# Nanobody replacements against an Ig-like domain-containing protein from Pseudomonadota

The nanobody covers a patch of strands and adjoining loops on its target, an Ig-like domain-containing protein from Pseudomonadota. This surface mixes isoleucine, leucine and valine side chains with threonines, and one loop presents an aspartate.

Target sequence: MTNTVPVADGEIVTTPEDTAIGGELLTNDRDPDGDPLHIAGFTVGGQTYQPGDTARLPGVGALTVNRDGSYRFTPVADWNGTAPVVTYTVSDGNDGGTATALLVITVT

Starting nanobody: DVQLQASGGGSVQAGGSLRLSCVASQNIDRFLILGWYRQVPGSQRERVALIALDEIHYAGSVEGRFTISRDNAKNSIYLQMNNLKPEDSAVYYCRARTPGDYWGQGTQVTVSS

Structure prediction before any mutation:
């Protein structure tokens, strides 16, 4: 069996205007082989970041995605809308054991 | 409530083409993720193609052969399937996501060698 992690079934999250939101990206997934999972990187706004970096999205907000799967998004004041799609890479630490998933953040 | 109606399946020989359609009962511009999935009996549904906002993502097994598109005026999502292979045989489902999660009934695609 190939090592597979679900792709494209990531998360859609919603937060009120002016309200930071955080969460956990890895709580619903385990590698079928039982290996621990971690975030290997993320892409948002056309740029790729390492885990723990803060992506600053002009007019939208700031996003950090950590290696352990935790994330935090802080919208800019008085803005509502949908942030650029976040694509993150999940790894089980093995060669070929990566997959991508999506995080979509809406601010109402 | 949102209803999704998939159609366009059928039987073709390997190398052939089909175009699937999915019509929504509401404006599809309200959804954050639109997509096509497929399922062979006894297996879990697998992702085929997604439109997430302005980004399009394909499963590696179909990239270069399948094209997902949308027509907001017709509340429709399409999957153009070219160079079909027997392993593409499955029931194909459209899916639309906002915080809600909606699935179509499915349309059968059968590719014979």

Numbering is sequential along each chain, with no antibody scheme, and residues belong to the binder unless marked as the target's. All structures and outcomes here are computed predictions, and none comes from an experiment.

At the start, L32 and I33 in CDR1 rest on target I12 and V104. In CDR2, A52 and L53 meet target V85, and H57 lies against target L102. Framework Y37 hydrogen-bonds to target D9, which also forms a salt bridge with R95 in CDR3. Each design is made from, and compared with, the best so far, called the working design.

## L32P + L53G + E55D

L32P + L53G + E55D scores below the starting design and is dropped. Beforehand, L32 contacts target I12, V104 and T106, L53 contacts target T82 and V85, and E55 in CDR2 grazes target V85 and T87. The variant cannot be placed reliably. Losing both leucines plausibly removes hydrophobic contact, though no replacement can be blamed individually.

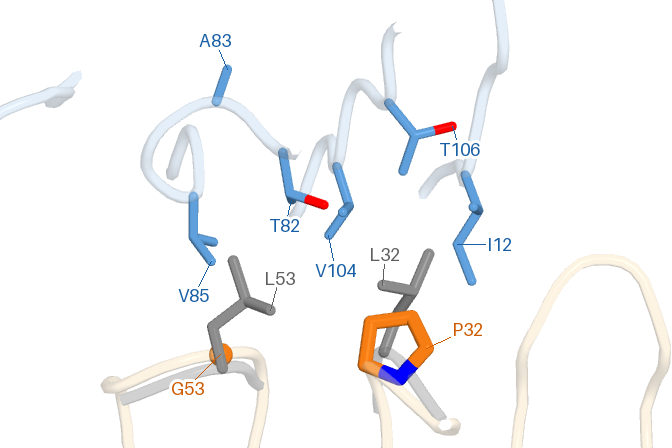
L32P and L53G laid onto the earlier pose near target I12, T82, V85 and V104, with old side chains gray, new ones orange and target residues blue. Only one of the repeated predictions is pictured each time, with dashes for its possible hydrogen bonds; the discussion ignores those that don't recur across predictions.

## L53Y

L53Y alone underperforms in silico, so leucine stays. L53 sits against target T82 and V85, whereas the tyrosine variant has no dependable pose. The larger ring may fit poorly with CDR2 as it is arranged in this design.

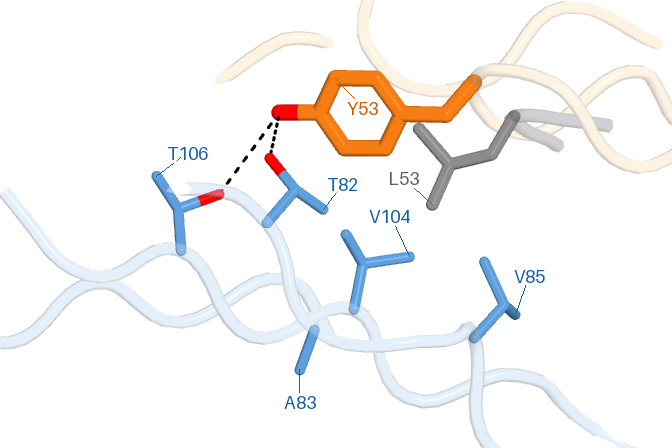
L53Y beside target T82, A83 and V85.

## D29S

D29S scores about level with the working design and is not kept. Neither side chain at this CDR1 position makes lasting contact with the target, which probably explains why removing the charge matters little.

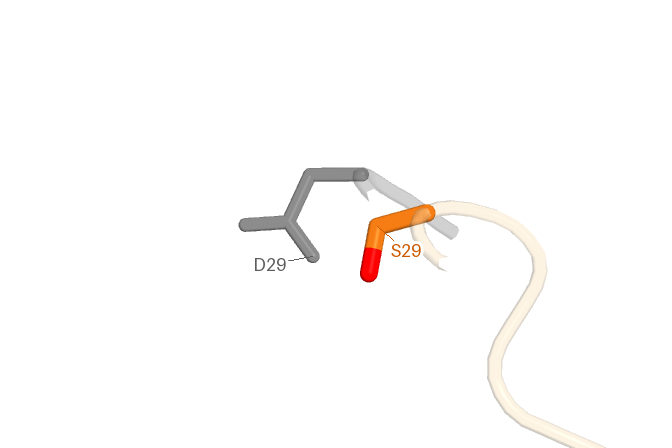
D29S, with no target residue near enough to draw.

## H57G + P99M

H57G + P99M outperforms in silico and becomes the working design. Where H57 leans on target L102, G57 only brushes target T100 and L102. In CDR3, M99 just reaches target I12 and T14, while P99 has no steady contact.

The binder also shifts. Y58 gains backbone-to-backbone hydrogen bonding with target T100, E55 hydrogen-bonds to target T87, and I33 meets target G10, while L53 leaves target T82. Removing the histidine ring may let the backbones approach, but the two replacements are not tested separately.

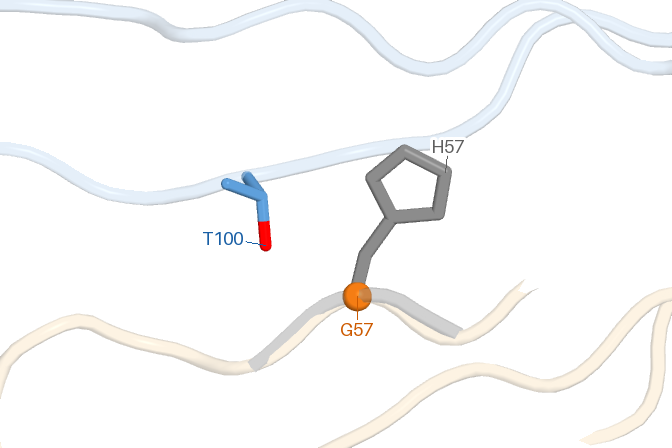
H57G near target T100, with the old binder laid onto the new pose.

## T98S

With T98S, the score is essentially unchanged, and threonine stays. Either residue at this CDR3 position only skims target I12, so the threonine methyl group appears to contribute little.

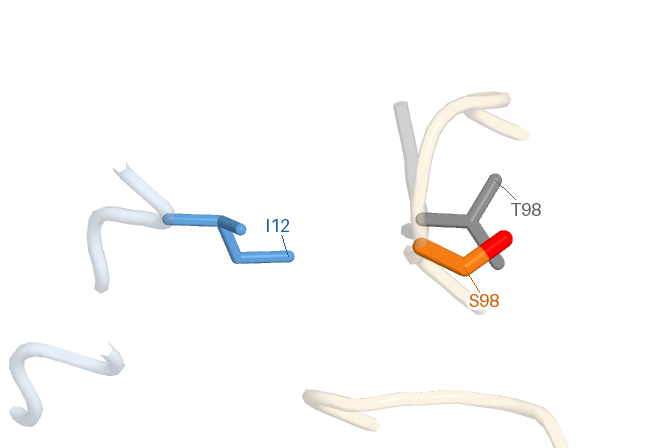
T98S beside target I12.

## R97Y

R97Y is far less likely to bind, by the model, and is discarded. R97 in CDR3 hydrogen-bonds to the backbone of target G10, and with tyrosine the binder's placement becomes uncertain. A rigid ring probably cannot reproduce the reach and hydrogen-bond geometry of arginine.

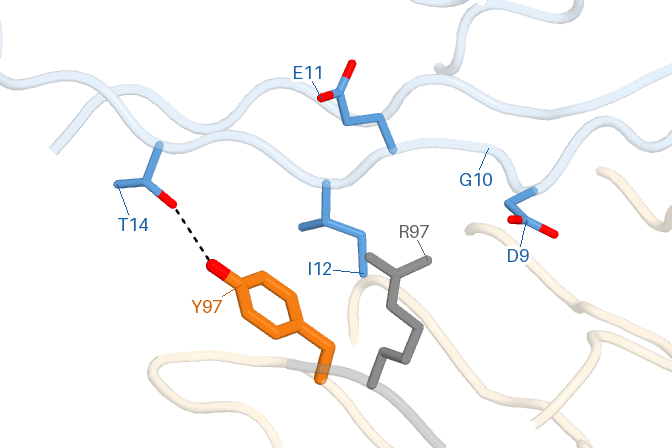
R97Y near target D9, G10, E11 and I12.

## L53V + Y58F + R95K

L53V + Y58F + R95K is inferior by the score and is set aside. In the working design, L53 touches target V85, the Y58 backbone bonds to target T100, and R95 pairs with target D9. No trustworthy pose emerges for the variant. Lysine keeps the charge but lacks arginine's flat, forked end, which suits a carboxylate. That is one possible cause among the three replacements.

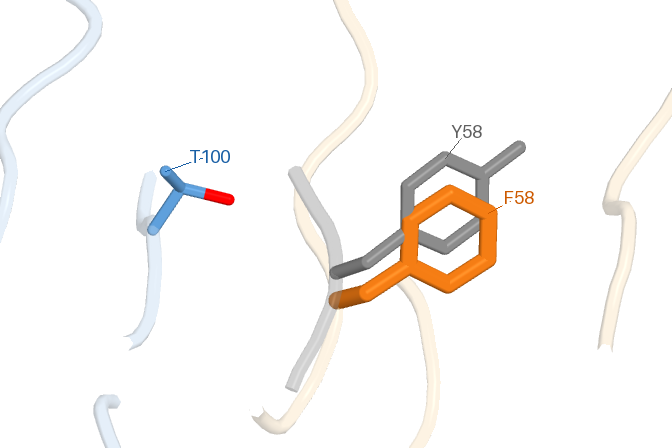
Y58F beside target T100.

## L32I

L32I scores far below the working design, which keeps its leucine. L32 nestles against target I12 and V104, while the isoleucine variant has no well-defined placement. Since the two residues are equal in size and both hydrophobic, the loss suggests that shape matters here, with branching next to the backbone poorly tolerated.

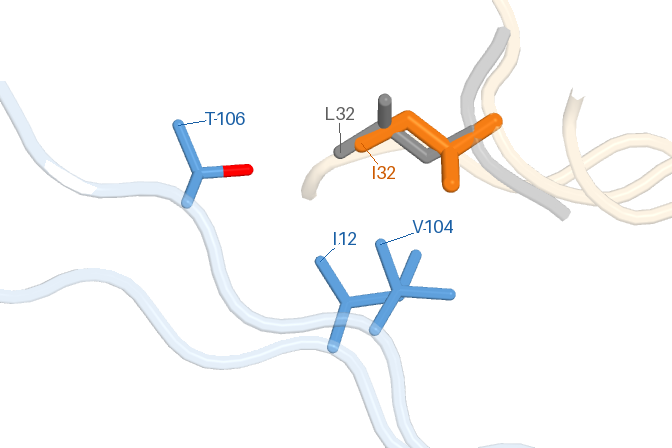
L32I near target I12, V104 and T106.

## E55A

E55A is superior by the score and is carried forward. E55 lies against target V85 and hydrogen-bonds to target T87, and alanine keeps only the contact with the valine. The hydrogen bond thus seems dispensable. A methyl group may cover this nonpolar spot without the cost of drawing a charge partly out of water.

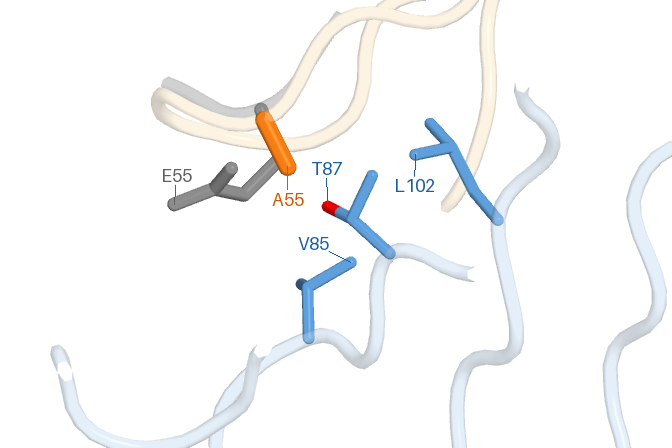
E55A near target V85, T87 and L102.

## A52I + G57Y + T98V

A52I + G57Y + T98V underperforms heavily in silico and is dropped. Before the change, A52 abuts target V85, G57 grazes target T100 and L102, and T98 grazes target I12. Afterwards the pose is unresolved. Extra bulk at 52 or 57 could hold CDR2 away from the target, although neither is isolated.

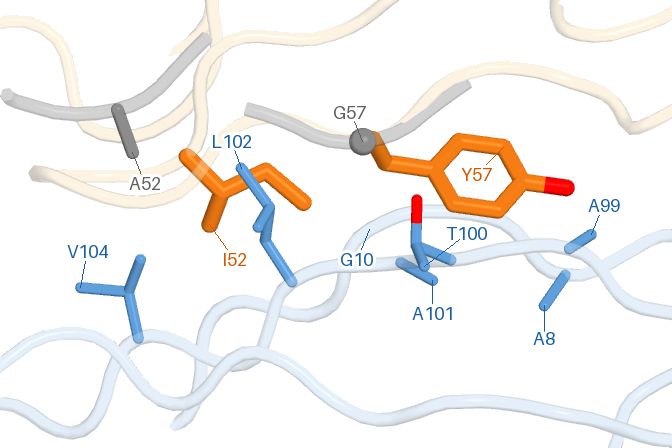
A52I and G57Y laid onto the earlier pose near target T100, A101, L102 and V104.

## L50D

L50D scores above the working design and takes its place. Both residues at this CDR2 position contact target L102, but aspartate also brings a negative charge close to target D9, which would ordinarily be unfavorable. Elsewhere, L32 gains contact with target T106 and L53 with target V85. A subtle reseating may help, but the contacts of D50 itself do not explain the gain.

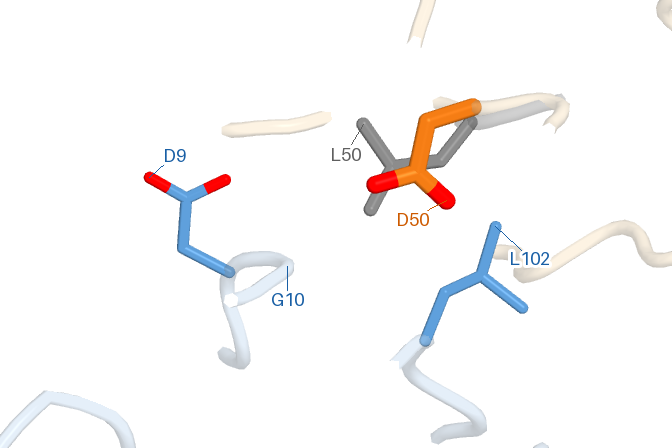
L50D near target D9, G10 and L102.

## T98S with A55 and D50 present

T98S, tried on the updated working design, scores about the same and is not adopted. The light touch on target I12 persists. Framework R47 gains contact with target A101, with no evident benefit.

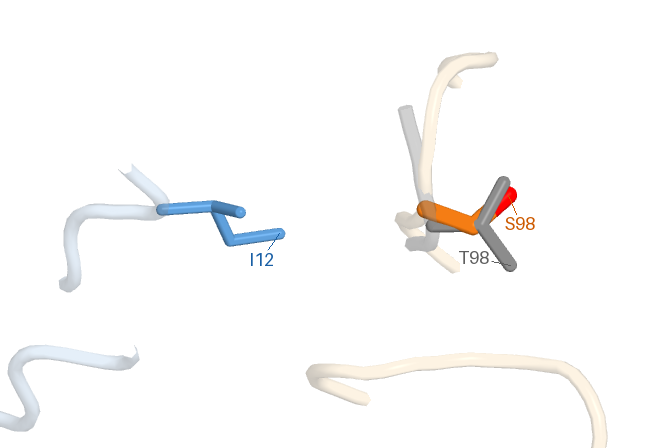
T98S next to target I12.

## A55L + G57K + R95L

By the model, A55L + G57K + R95L is much less likely to bind, and the working design stands. The replacements enlarge A55, on target V85, and G57, near target T100 and L102, while removing the charge that R95 offers target D9. The new contacts cannot be read with confidence. Crowding, the missing salt bridge or both could be responsible.

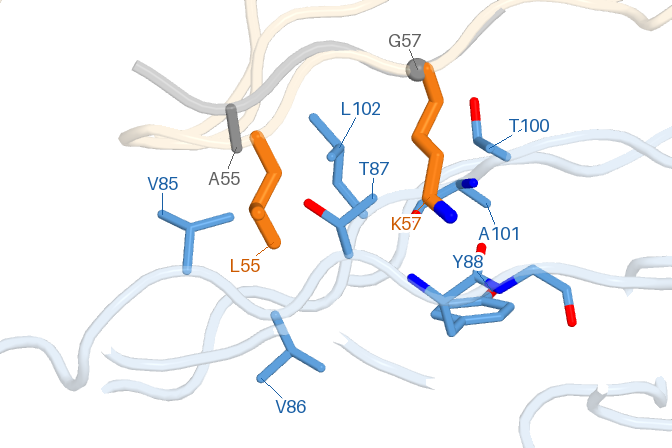
A55L and G57K laid onto the earlier pose near target V85, T87, T100 and L102.

## L53Y + Y58V + T98S

L53Y + Y58V + T98S outperforms the working design in silico, and all three are carried forward. Y53 touches target V85 more lightly than leucine does, and S98 still skims target I12. V58 preserves the hydrogen bonding to target T100, which runs through the binder's backbone. R47 gains contact with target A101.

T98S alone produces that same R47 contact without improvement, so the gain probably involves the other replacements. Valine favors an extended backbone and might steady the pairing. L53Y, unfavorable in the starting design, is at least tolerated here, perhaps because the pose has since shifted.

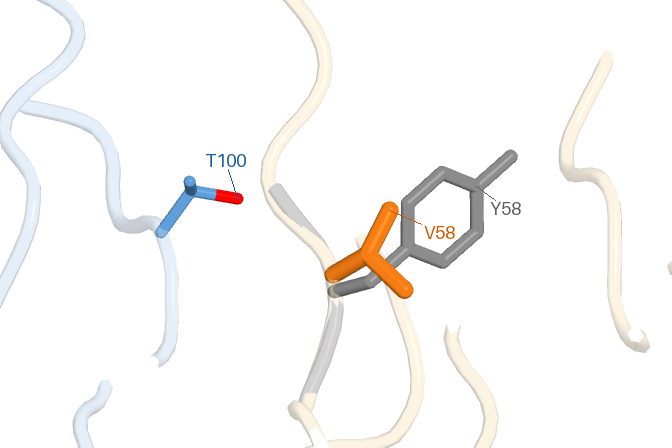
Y58V beside target T100.

## D50A + I51S + A55M

D50A + I51S + A55M is far inferior by the score and is not kept. In the working design's CDR2, D50 rests on target L102, I51 just reaches it, and A55 meets target V85. The variant lacks a reliable pose, so the effect of trimming 50 and 51 cannot be separated from that of enlarging 55.

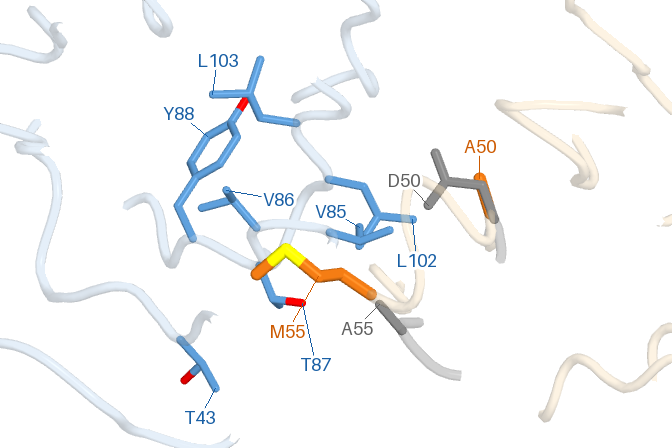
A55M and D50A laid onto the earlier pose near target V85, T87 and L102.

## I33W + Y53V + A55I

I33W + Y53V + A55I scores far below the working design and is discarded. I33 fits against target G10, I12 and V104, while A55 and, faintly, Y53 touch target V85. How the variant would sit is unclear. Tryptophan may be too large for the space around I33, though the CDR2 replacements could also contribute.

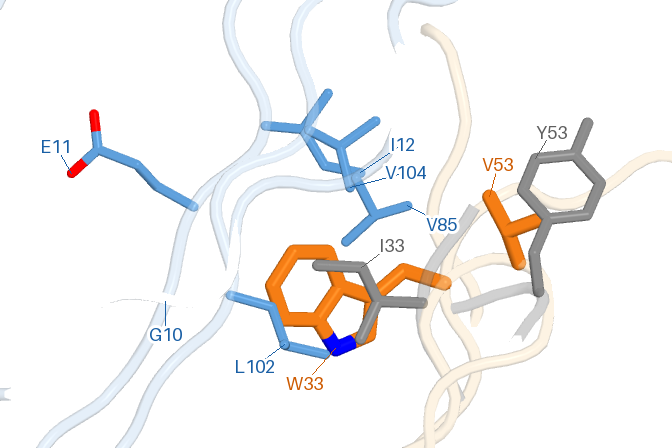
I33W and Y53V near target G10, I12, V85 and V104.

## D50L

The reversion D50L underperforms by a wide margin in silico, so aspartate stays. Leucine still contacts target L102 and removes the like charge near target D9, but R47 loses its contact with target A101. The result agrees with the earlier L50D gain. D50 might help position binder arginines such as R47 or R95, though the contacts do not establish this.

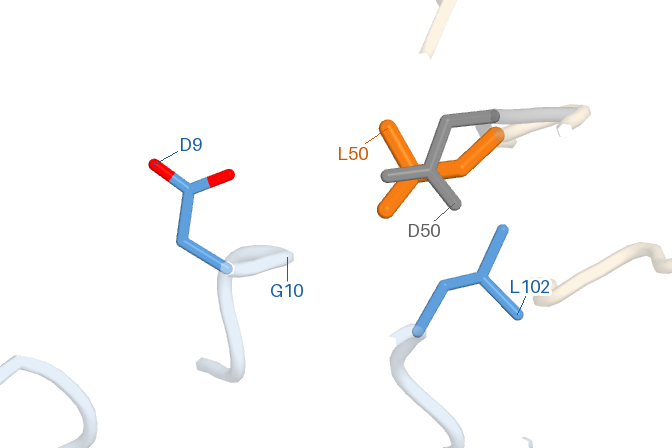
D50L near target D9, G10 and L102.

## L32T + A55V + R97E

L32T + A55V + R97E is far less likely to bind, by the model, and is dropped. It alters L32 on target I12 and V104, A55 on target V85, and R97 at the backbone of target G10, leaving no convincing pose. Threonine offers less hydrophobic surface, and glutamate may be repelled by target D9 and E11. Both readings fit the earlier single replacements at 32 and 97.

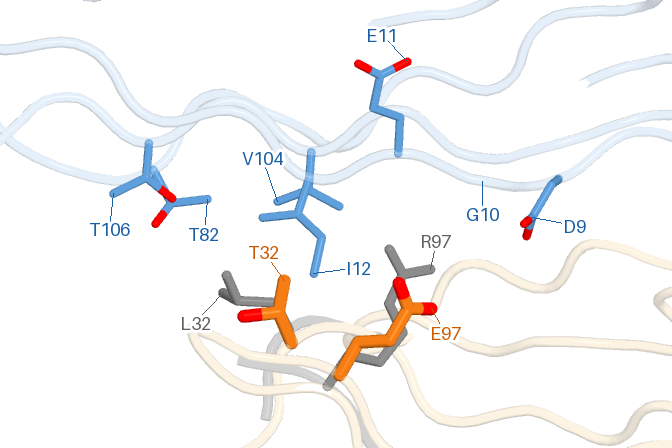
L32T and R97E near target D9, G10, E11, I12 and V104.

## L50D + L53Y + E55A + H57G + Y58V + T98S + P99M

The best design overall carries these seven replacements. It scores far above the starting nanobody, and its interface is predicted with confidence.

Final nanobody: DVQLQASGGGSVQAGGSLRLSCVASQNIDRFLILGWYRQVPGSQRERVADIAYDAIGVAGSVEGRFTISRDNAKNSIYLQMNNLKPEDSAVYYCRARSMGDYWGQGTQVTVSS

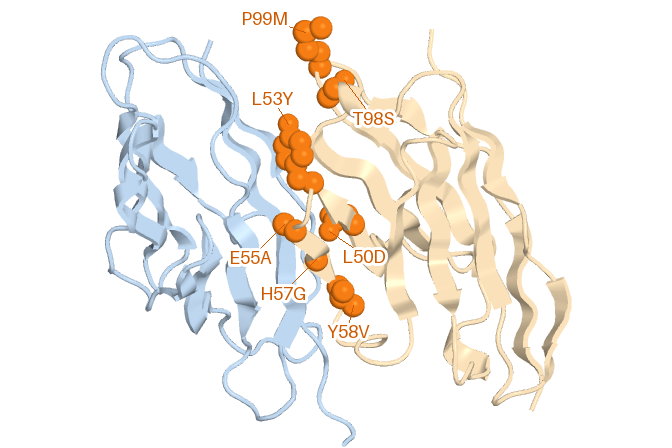
The whole final complex, with the target pale blue, the binder pale orange and side chains that differ from the start as orange spheres.

## What this target wants from a binder

The predictions favor aliphatic side chains over target I12 and V104, supplied by L32 and I33, and small nonpolar ones against target V85, supplied by A52 and A55. Along the target loop from A8 to G10, they favor hydrogen-bond donors and positive charge: Y37 and R95 engage target D9, R97 reaches the backbone of target G10, and R47 reaches those of target A8 and T100.

In CDR2, the higher-scoring designs pair the backbone of residue 58 with target T100, with glycine at 57 and either tyrosine or valine at 58. Aspartate is preferred to leucine at 50, despite the nearby target D9. Binder positions 29 and 98 accept serine with little effect.

The replacements to avoid, on evidence from single changes, are L32I, R97Y and D50L. Bulkier residues at 33, 52, 55 or 57 and loss of R95 also accompany lower scores, but mostly in combinations, so the predictions argue against them less firmly.